# Designing a nanobody against ribonuclease VapC

A phenylalanine on a helix of ribonuclease VapC, from Comamonadaceae, marks the site studied here, a patch of nonpolar side chains with charged neighbors.

Target sequence: MASPRRQSSHRPPGKDGHVVLVDTHIISELMRRNPDPKVMEWFGRTPSIAVSVVTVDEIVYELSRRAMQPLRQRFDEFLVNIQILDLDYRIARRAGELRGALAAHGIVRHPSDMHIAATAQVHALTLVTRNVREFENCGIPLLNPYGG

Starting nanobody: QVQLVESGGGLVQAGGSLRLSCAVSGRTFRAVAMGWFRQAPGKEREFVAGIDFFGLEIYVADSAKGRFTISRDNAKNSVYLQMDSLKPEDTALYYCAAGVRPLTKFRLRPESFDYWGQGTQVTVSS

Predicted complex (target, then binder):
Amino acid sequence: MASPRRQSSHRPPGKDGHVVLVDTHIISELMRRNPDPKVMEWFGRTPSIAVSVVTVDEIVYELSRRAMQPLRQRFDEFLVNIQILDLDYRIARRAGELRGALAAHGIVRHPSDMHIAATAQVHALTLVTRNVREFENCGIPLLNPYGG
Amino acid sequence: QVQLVESGGGLVQAGGSLRLSCAVSGRTFRAVAMGWFRQAPGKEREFVAGIDFFGLEIYVADSAKGRFTISRDNAKNSVYLQMDSLKPEDTALYYCAAGVRPLTKFRLRPESFDYWGQGTQVTVSS
């Protein structure tokens, strides 16, 4: 009997001390016109979220490249109320270890994804992402808010 | 433990303006949708205006179009209703509402929202 590959957290969202890390793709979805309703409902039920500075870089790059100043202002307001996690030495070292170990097995991953994975691992956070397969071998809990 | 507190109501003459505010507190949810409803005596609660989290989708009832403007400030967890060119027909108890589900043009009814304030009275005299 094949085991399902659902990633579910036993931790209730919104309780004190339970923060989840949200990847760039999820933030991009939240900022679309008519975003996926399941993602938005998950977002509404999950008030304690964090983002990596890597995600901030990627979102601000896109908003600046596209000259979307009003949406950029909305993003800045959103950031006031969430945790922003820096890319420090400990996380950078772990990200290199993850990327290198995967590369030794022929699996090439983008440095940004490994920085995000390492951030989740170092802070013991669930990573919320659509691309669960990109992170399955990183030793972190995963949640796909698009449903499964 | 979610609390919505409205303010800014009062008595104003027809043609005047008021600005309603609603602050959301509580750690158990994020207000993906916010809106304003109103209820005049003897009538059902009716939708006035709604706004999504990033302000990209905004809905305003036909009776308020061109006169009322909804906005939100996510840093302060607050929503606002600027009411201009007020008419006696606008007299009602105005409620702030918040929900975890996204707004659509088909989900602007009271049951689409999860949390409600106590209301602030707006009275427009002739």

Numbering runs sequentially along each chain, without an antibody numbering scheme. All structures and binding outcomes are computer predictions, not measurements. Each mutant changes the binder and is compared with the parent, the best design so far.

## 1. F54T

Binder F54, in CDR2, rests against target L30, M31, R74 and F78. What happens to binding with F54T?

Result: It probably deteriorates sharply. No reliable pose emerges, perhaps because threonine is too small and polar for this largely hydrophobic patch.

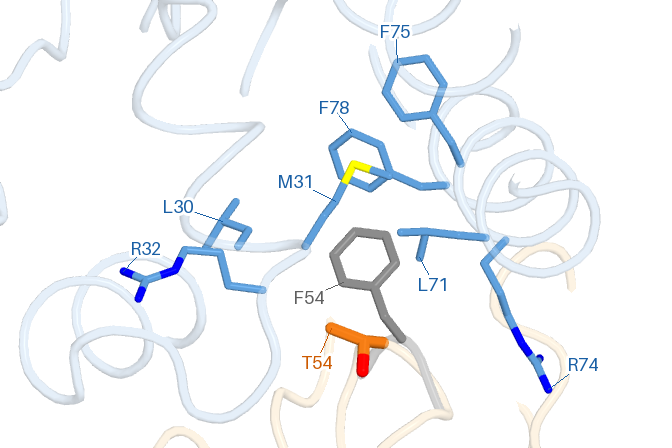
F54T is laid onto the parent's pose, with the old side chain gray, the new one orange and target residues, including L30, M31 and F78, blue. In every panel, a dashed line is a polar contact in that particular model; a bond that most other predictions lack is treated as absent in the text.

## 2. F53I

Binder F53, in CDR2, contacts target F43 and F78. True or false: F53I would favor binding.

Result: False; predicted binding falls steeply, and the pose is uncertain. Isoleucine is hydrophobic but presumably cannot match a flat ring against these aromatic neighbors.

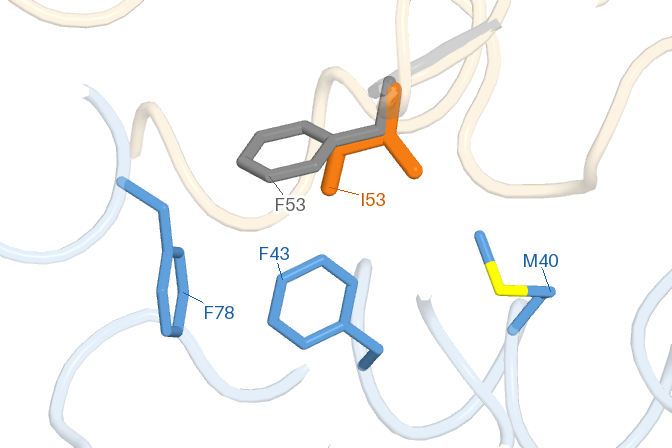
F53I is laid onto the parent's pose beside target M40, F43 and F78.

## 3. L56W

Binder L56, in CDR2, touches target L71, and its backbone hydrogen-bonds to target R33. Would you keep L56W or drop it?

Result: Keep it; predicted binding improves greatly, making this the parent. Tryptophan hydrogen-bonds to the target's M31 backbone and lies against R32, R33 and L71. Its broad ring and NH donor apparently outweigh a lost salt bridge between binder E57 and target R33.

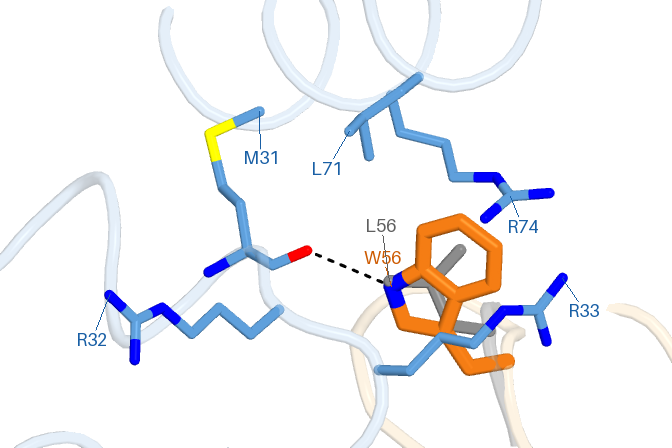
L56W is shown with target M31, R32, R33 and L71.

## 4. R27I

Binder R27, in CDR1, only grazes target P47. Does binding survive R27I intact?

Result: No, it is predicted to weaken severely, with no dependable pose. Arginine's slight contact does not explain this.

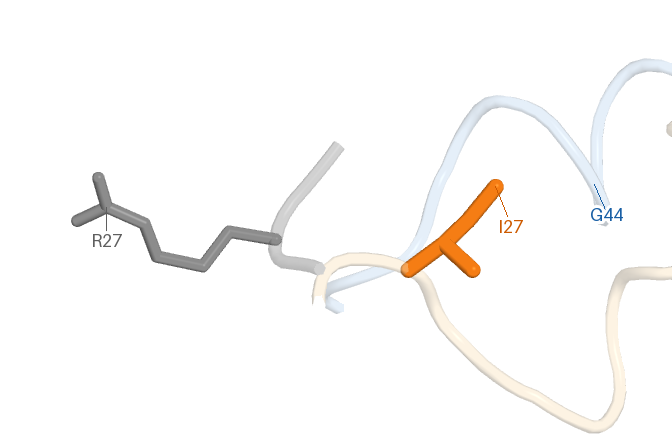
R27I is laid onto the parent's pose near target G44.

## 5. R27W

Does R27W, replacing the same arginine beside target P47, help or harm binding?

Result: It harms predicted binding badly. Tryptophan merely brushes target P47 and S48, while binder R30 loses its packing and hydrogen bond with P47. The change may disturb CDR1.

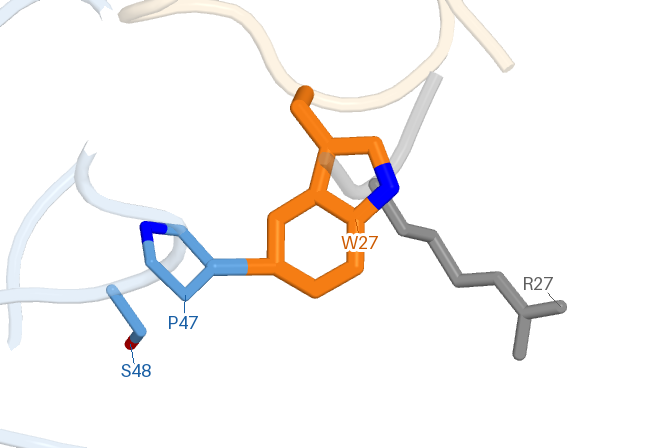
R27W is shown beside target P47 and S48.

## 6. F53Q

What happens to binding when F53Q replaces the ring touching target F43 and F78?

Result: It probably deteriorates greatly, and the binder cannot be placed with confidence. A polar amide seems a poor partner for these rings.

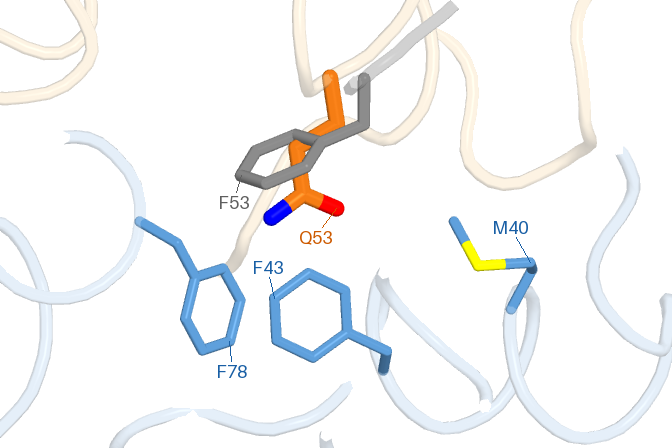
F53Q is shown with target M40, F43 and F78.

## 7. F106G

Binder F106, in CDR3, has no consistent target contact. True or false: F106G would favor binding.

Result: True, as modelled, and this becomes the parent. Glycine has no consistent contact either, but the backbone of binder framework residue N74 gains a hydrogen bond to target E77. The benefit is presumably indirect.

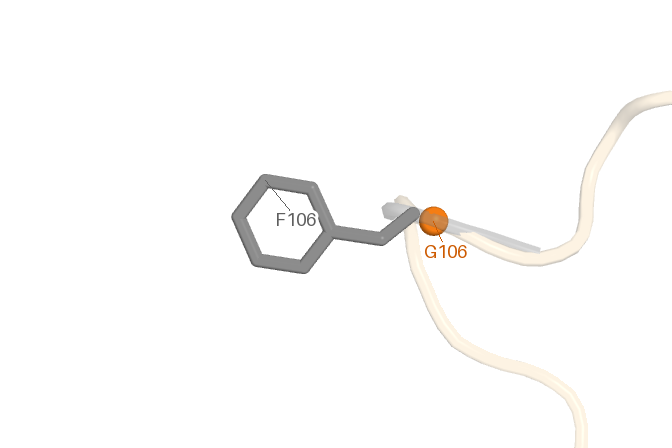
F106G is shown with no target residue close enough to draw.

## 8. F54V

Binder F54 now meets target L30, M31 and R74, and its backbone hydrogen-bonds to R74. Would you keep F54V or drop it?

Result: Drop it; predicted binding suffers heavily, leaving no trustworthy pose. Valine is nonpolar but probably too short to span the patch.

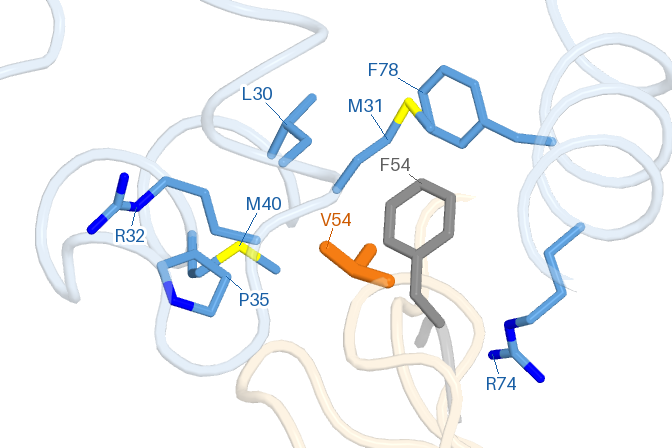
F54V is shown among target L30, M31, R74 and F78.

## 9. F53H

Binder F53 still sits against target F43 and F78. Does binding survive F53H intact?

Result: No, modelled binding weakens drastically and the placement is unclear. Histidine is aromatic but smaller and more polar, suggesting that a ring alone is insufficient.

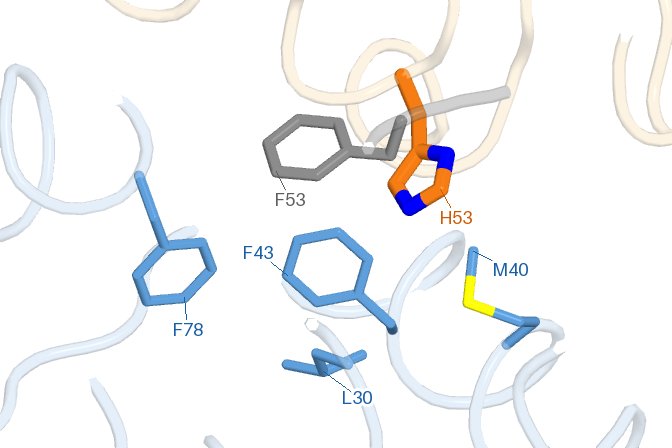
F53H is shown with target L30, M40, F43 and F78.

## 10. R30T

Binder R30, in CDR1, lies along target F43, G44 and P47, hydrogen-bonding to their backbones and that of T46. Does R30T help or harm?

Result: It greatly harms predicted binding. Threonine keeps the bonds to target G44 and T46 but loses the F43 bond and all P47 contact, probably for lack of reach. Binder N74 also loses its bond to target E77, although binder F54 regains target F78.

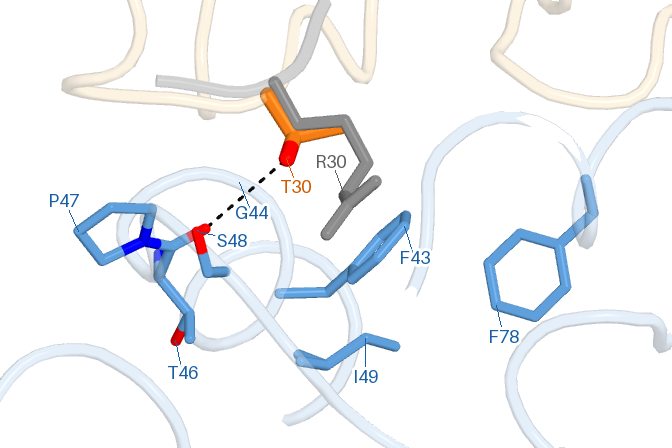
R30T is shown with target F43, G44, T46 and P47.

## 11. V100T

Binder V100, in CDR3, leans on target G44 and R45. What happens to binding with V100T?

Result: It probably deteriorates. Threonine touches only target G44, and binder N74 loses its bond to target E77. The two side chains are similar in shape, so polarity is the likely cost.

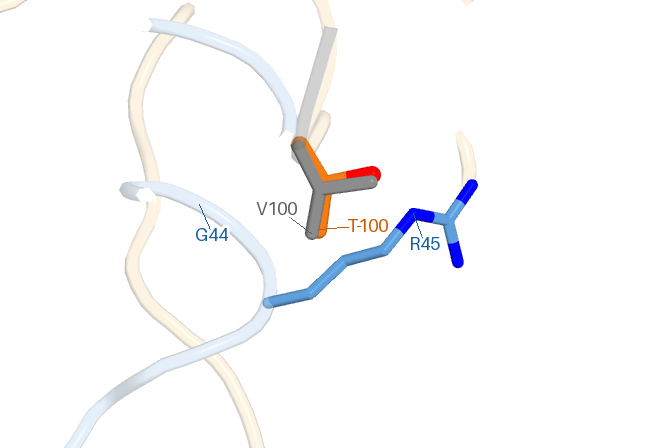
V100T is shown beside target G44 and R45.

## 12. G55D

Binder G55, in CDR2, just brushes target R74. True or false: G55D would favor binding.

Result: False; predicted binding is far poorer, with no settled pose, despite the nearby positive charge. The loop may need glycine's small size or backbone freedom.

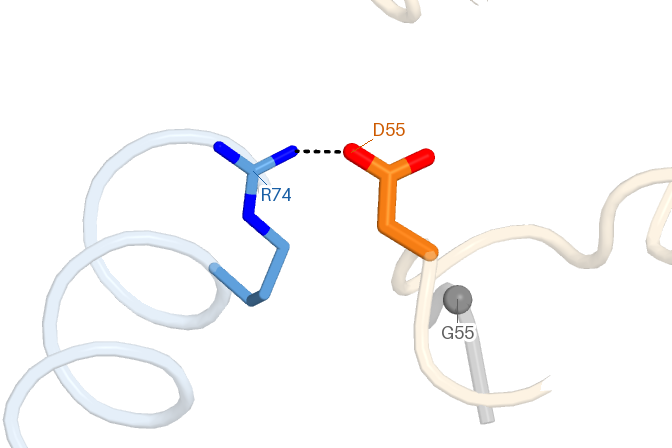
G55D is shown near target R74.

## 13. V32Y

Binder V32, in CDR1, nestles against target M40 and F43. Would you keep V32Y or drop it?

Result: Drop it; binding is expected to suffer severely. No convincing pose appears, possibly because tyrosine overfills the space.

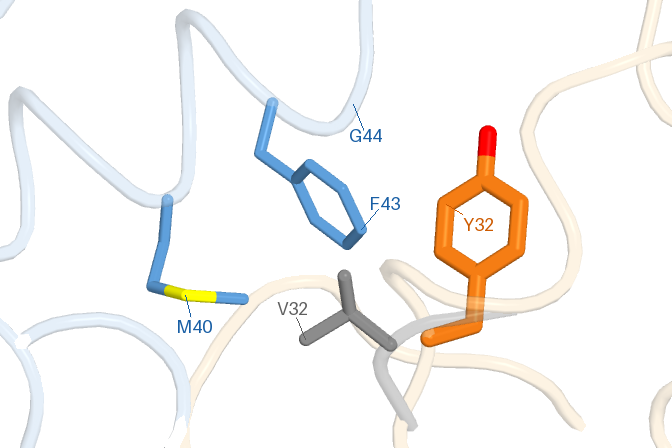
V32Y is shown with target M40, F43 and G44.

## 14. F53N

Does binding survive intact when F53N replaces the side chain facing target F43 and F78?

Result: No, computed binding weakens sharply and the pose is unreliable. Like the other replacements here, asparagine lacks the large nonpolar ring this spot seems to require.

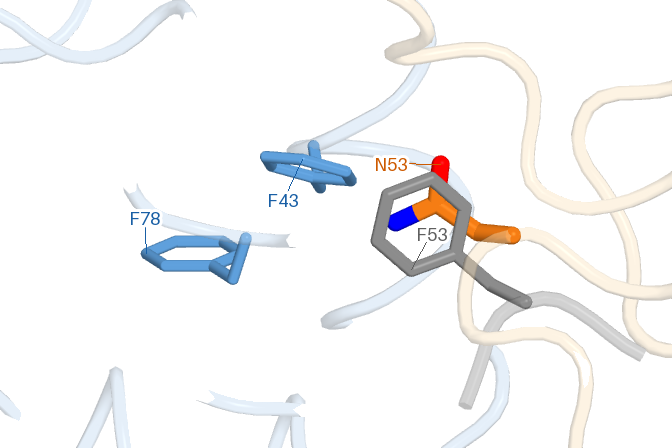
F53N is shown beside target F43 and F78.

## 15. D52S

Binder D52, in CDR2, makes no lasting target contact. Does D52S help or harm?

Result: It helps predicted binding and joins the parent. Serine makes no lasting contact either, but binder F54 regains its packing against target F78. Removing the charge may let the loop settle better beside the hydrophobic patch.

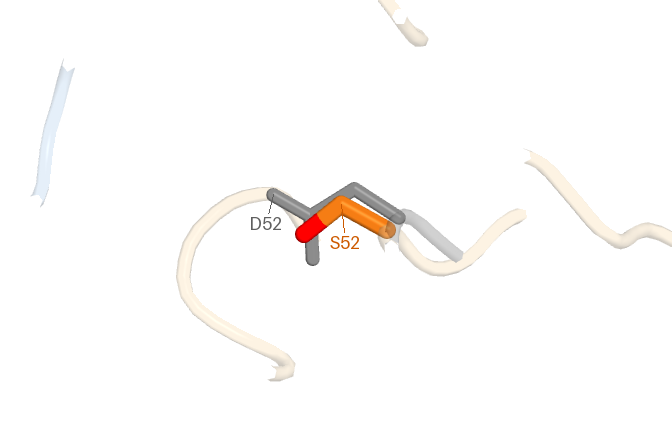
D52S is shown with no target residue near enough to draw.

## 16. F54D

Binder F54 now touches target L30, M31, L71, R74 and F78, keeping its backbone bond to R74. What happens to binding with F54D?

Result: It probably deteriorates greatly, and no firm pose is found. Burying a short, charged side chain here is likely costly.

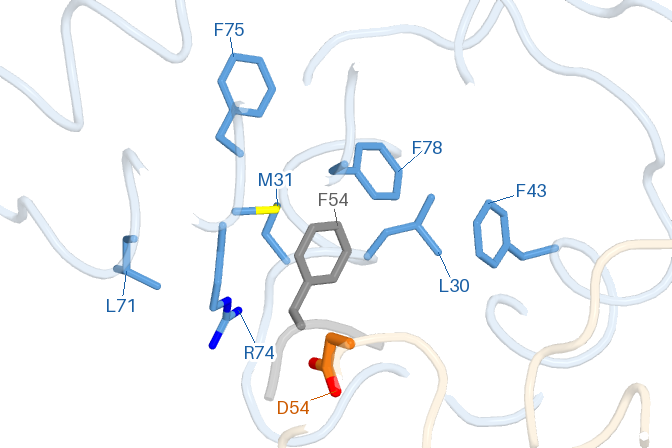
F54D is shown among target L30, M31, L71, R74 and F78.

## 17. F54L

Binder F54 fills that same target patch. True or false: F54L would favor binding.

Result: False; predicted binding declines, though less than with the other F54 changes. Leucine keeps target M31, F78 and the backbone bond to R74, but stops packing against L30, L71 and R74, suggesting an incomplete fit. Nearby, binder W56 trades target M68 for R74 and a bond to R33, while binder D73 and N74 lose, respectively, a like-charge encounter and a hydrogen bond with target E77.

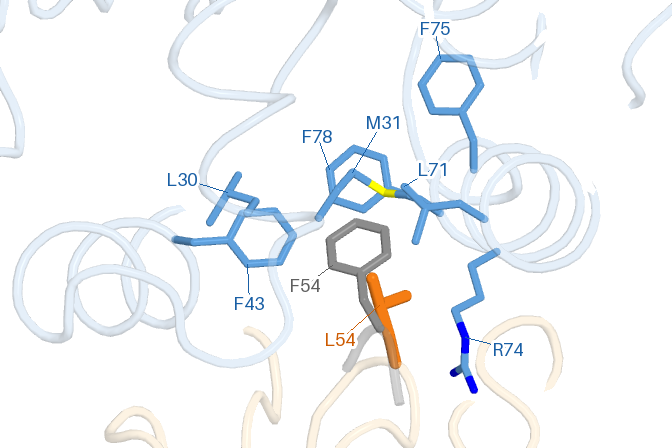
F54L is shown with target L30, M31, L71, R74 and F78.

## What this target wants

The best design is D52S+L56W+F106G, predicted to bind far better than the start, with a confidently modelled interface.

Final sequence: QVQLVESGGGLVQAGGSLRLSCAVSGRTFRAVAMGWFRQAPGKEREFVAGISFFGWEIYVADSAKGRFTISRDNAKNSVYLQMDSLKPEDTALYYCAAGVRPLTKGRLRPESFDYWGQGTQVTVSS

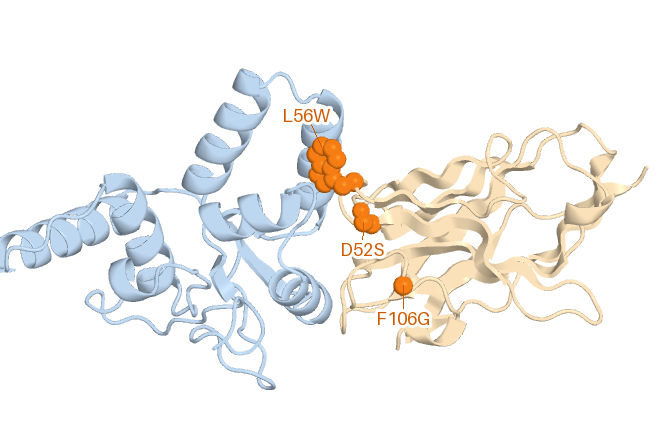
The final complex shows the target in pale blue and the binder in pale orange, with changed side chains as orange spheres.

The predictions favor an aromatic CDR2: binder F53 against target F43 and F78, binder F54 across the patch around target L30 and M31, and binder W56 covering target R32, R33, M68 and L71 while bonding to the M31 backbone.

Around this core, they favor a long hydrogen-bond donor at binder R30 to reach the target backbone, and compact nonpolar side chains at binder V32 and V100. Binder R27, S52, G55 and G106 are also preferred, despite little or no direct contact.

They disfavor smaller or more polar replacements for the binder's F53 and F54, a shortened R30, bulk at V32, a hydroxyl at V100, an acid at G55 and hydrophobic replacements for R27.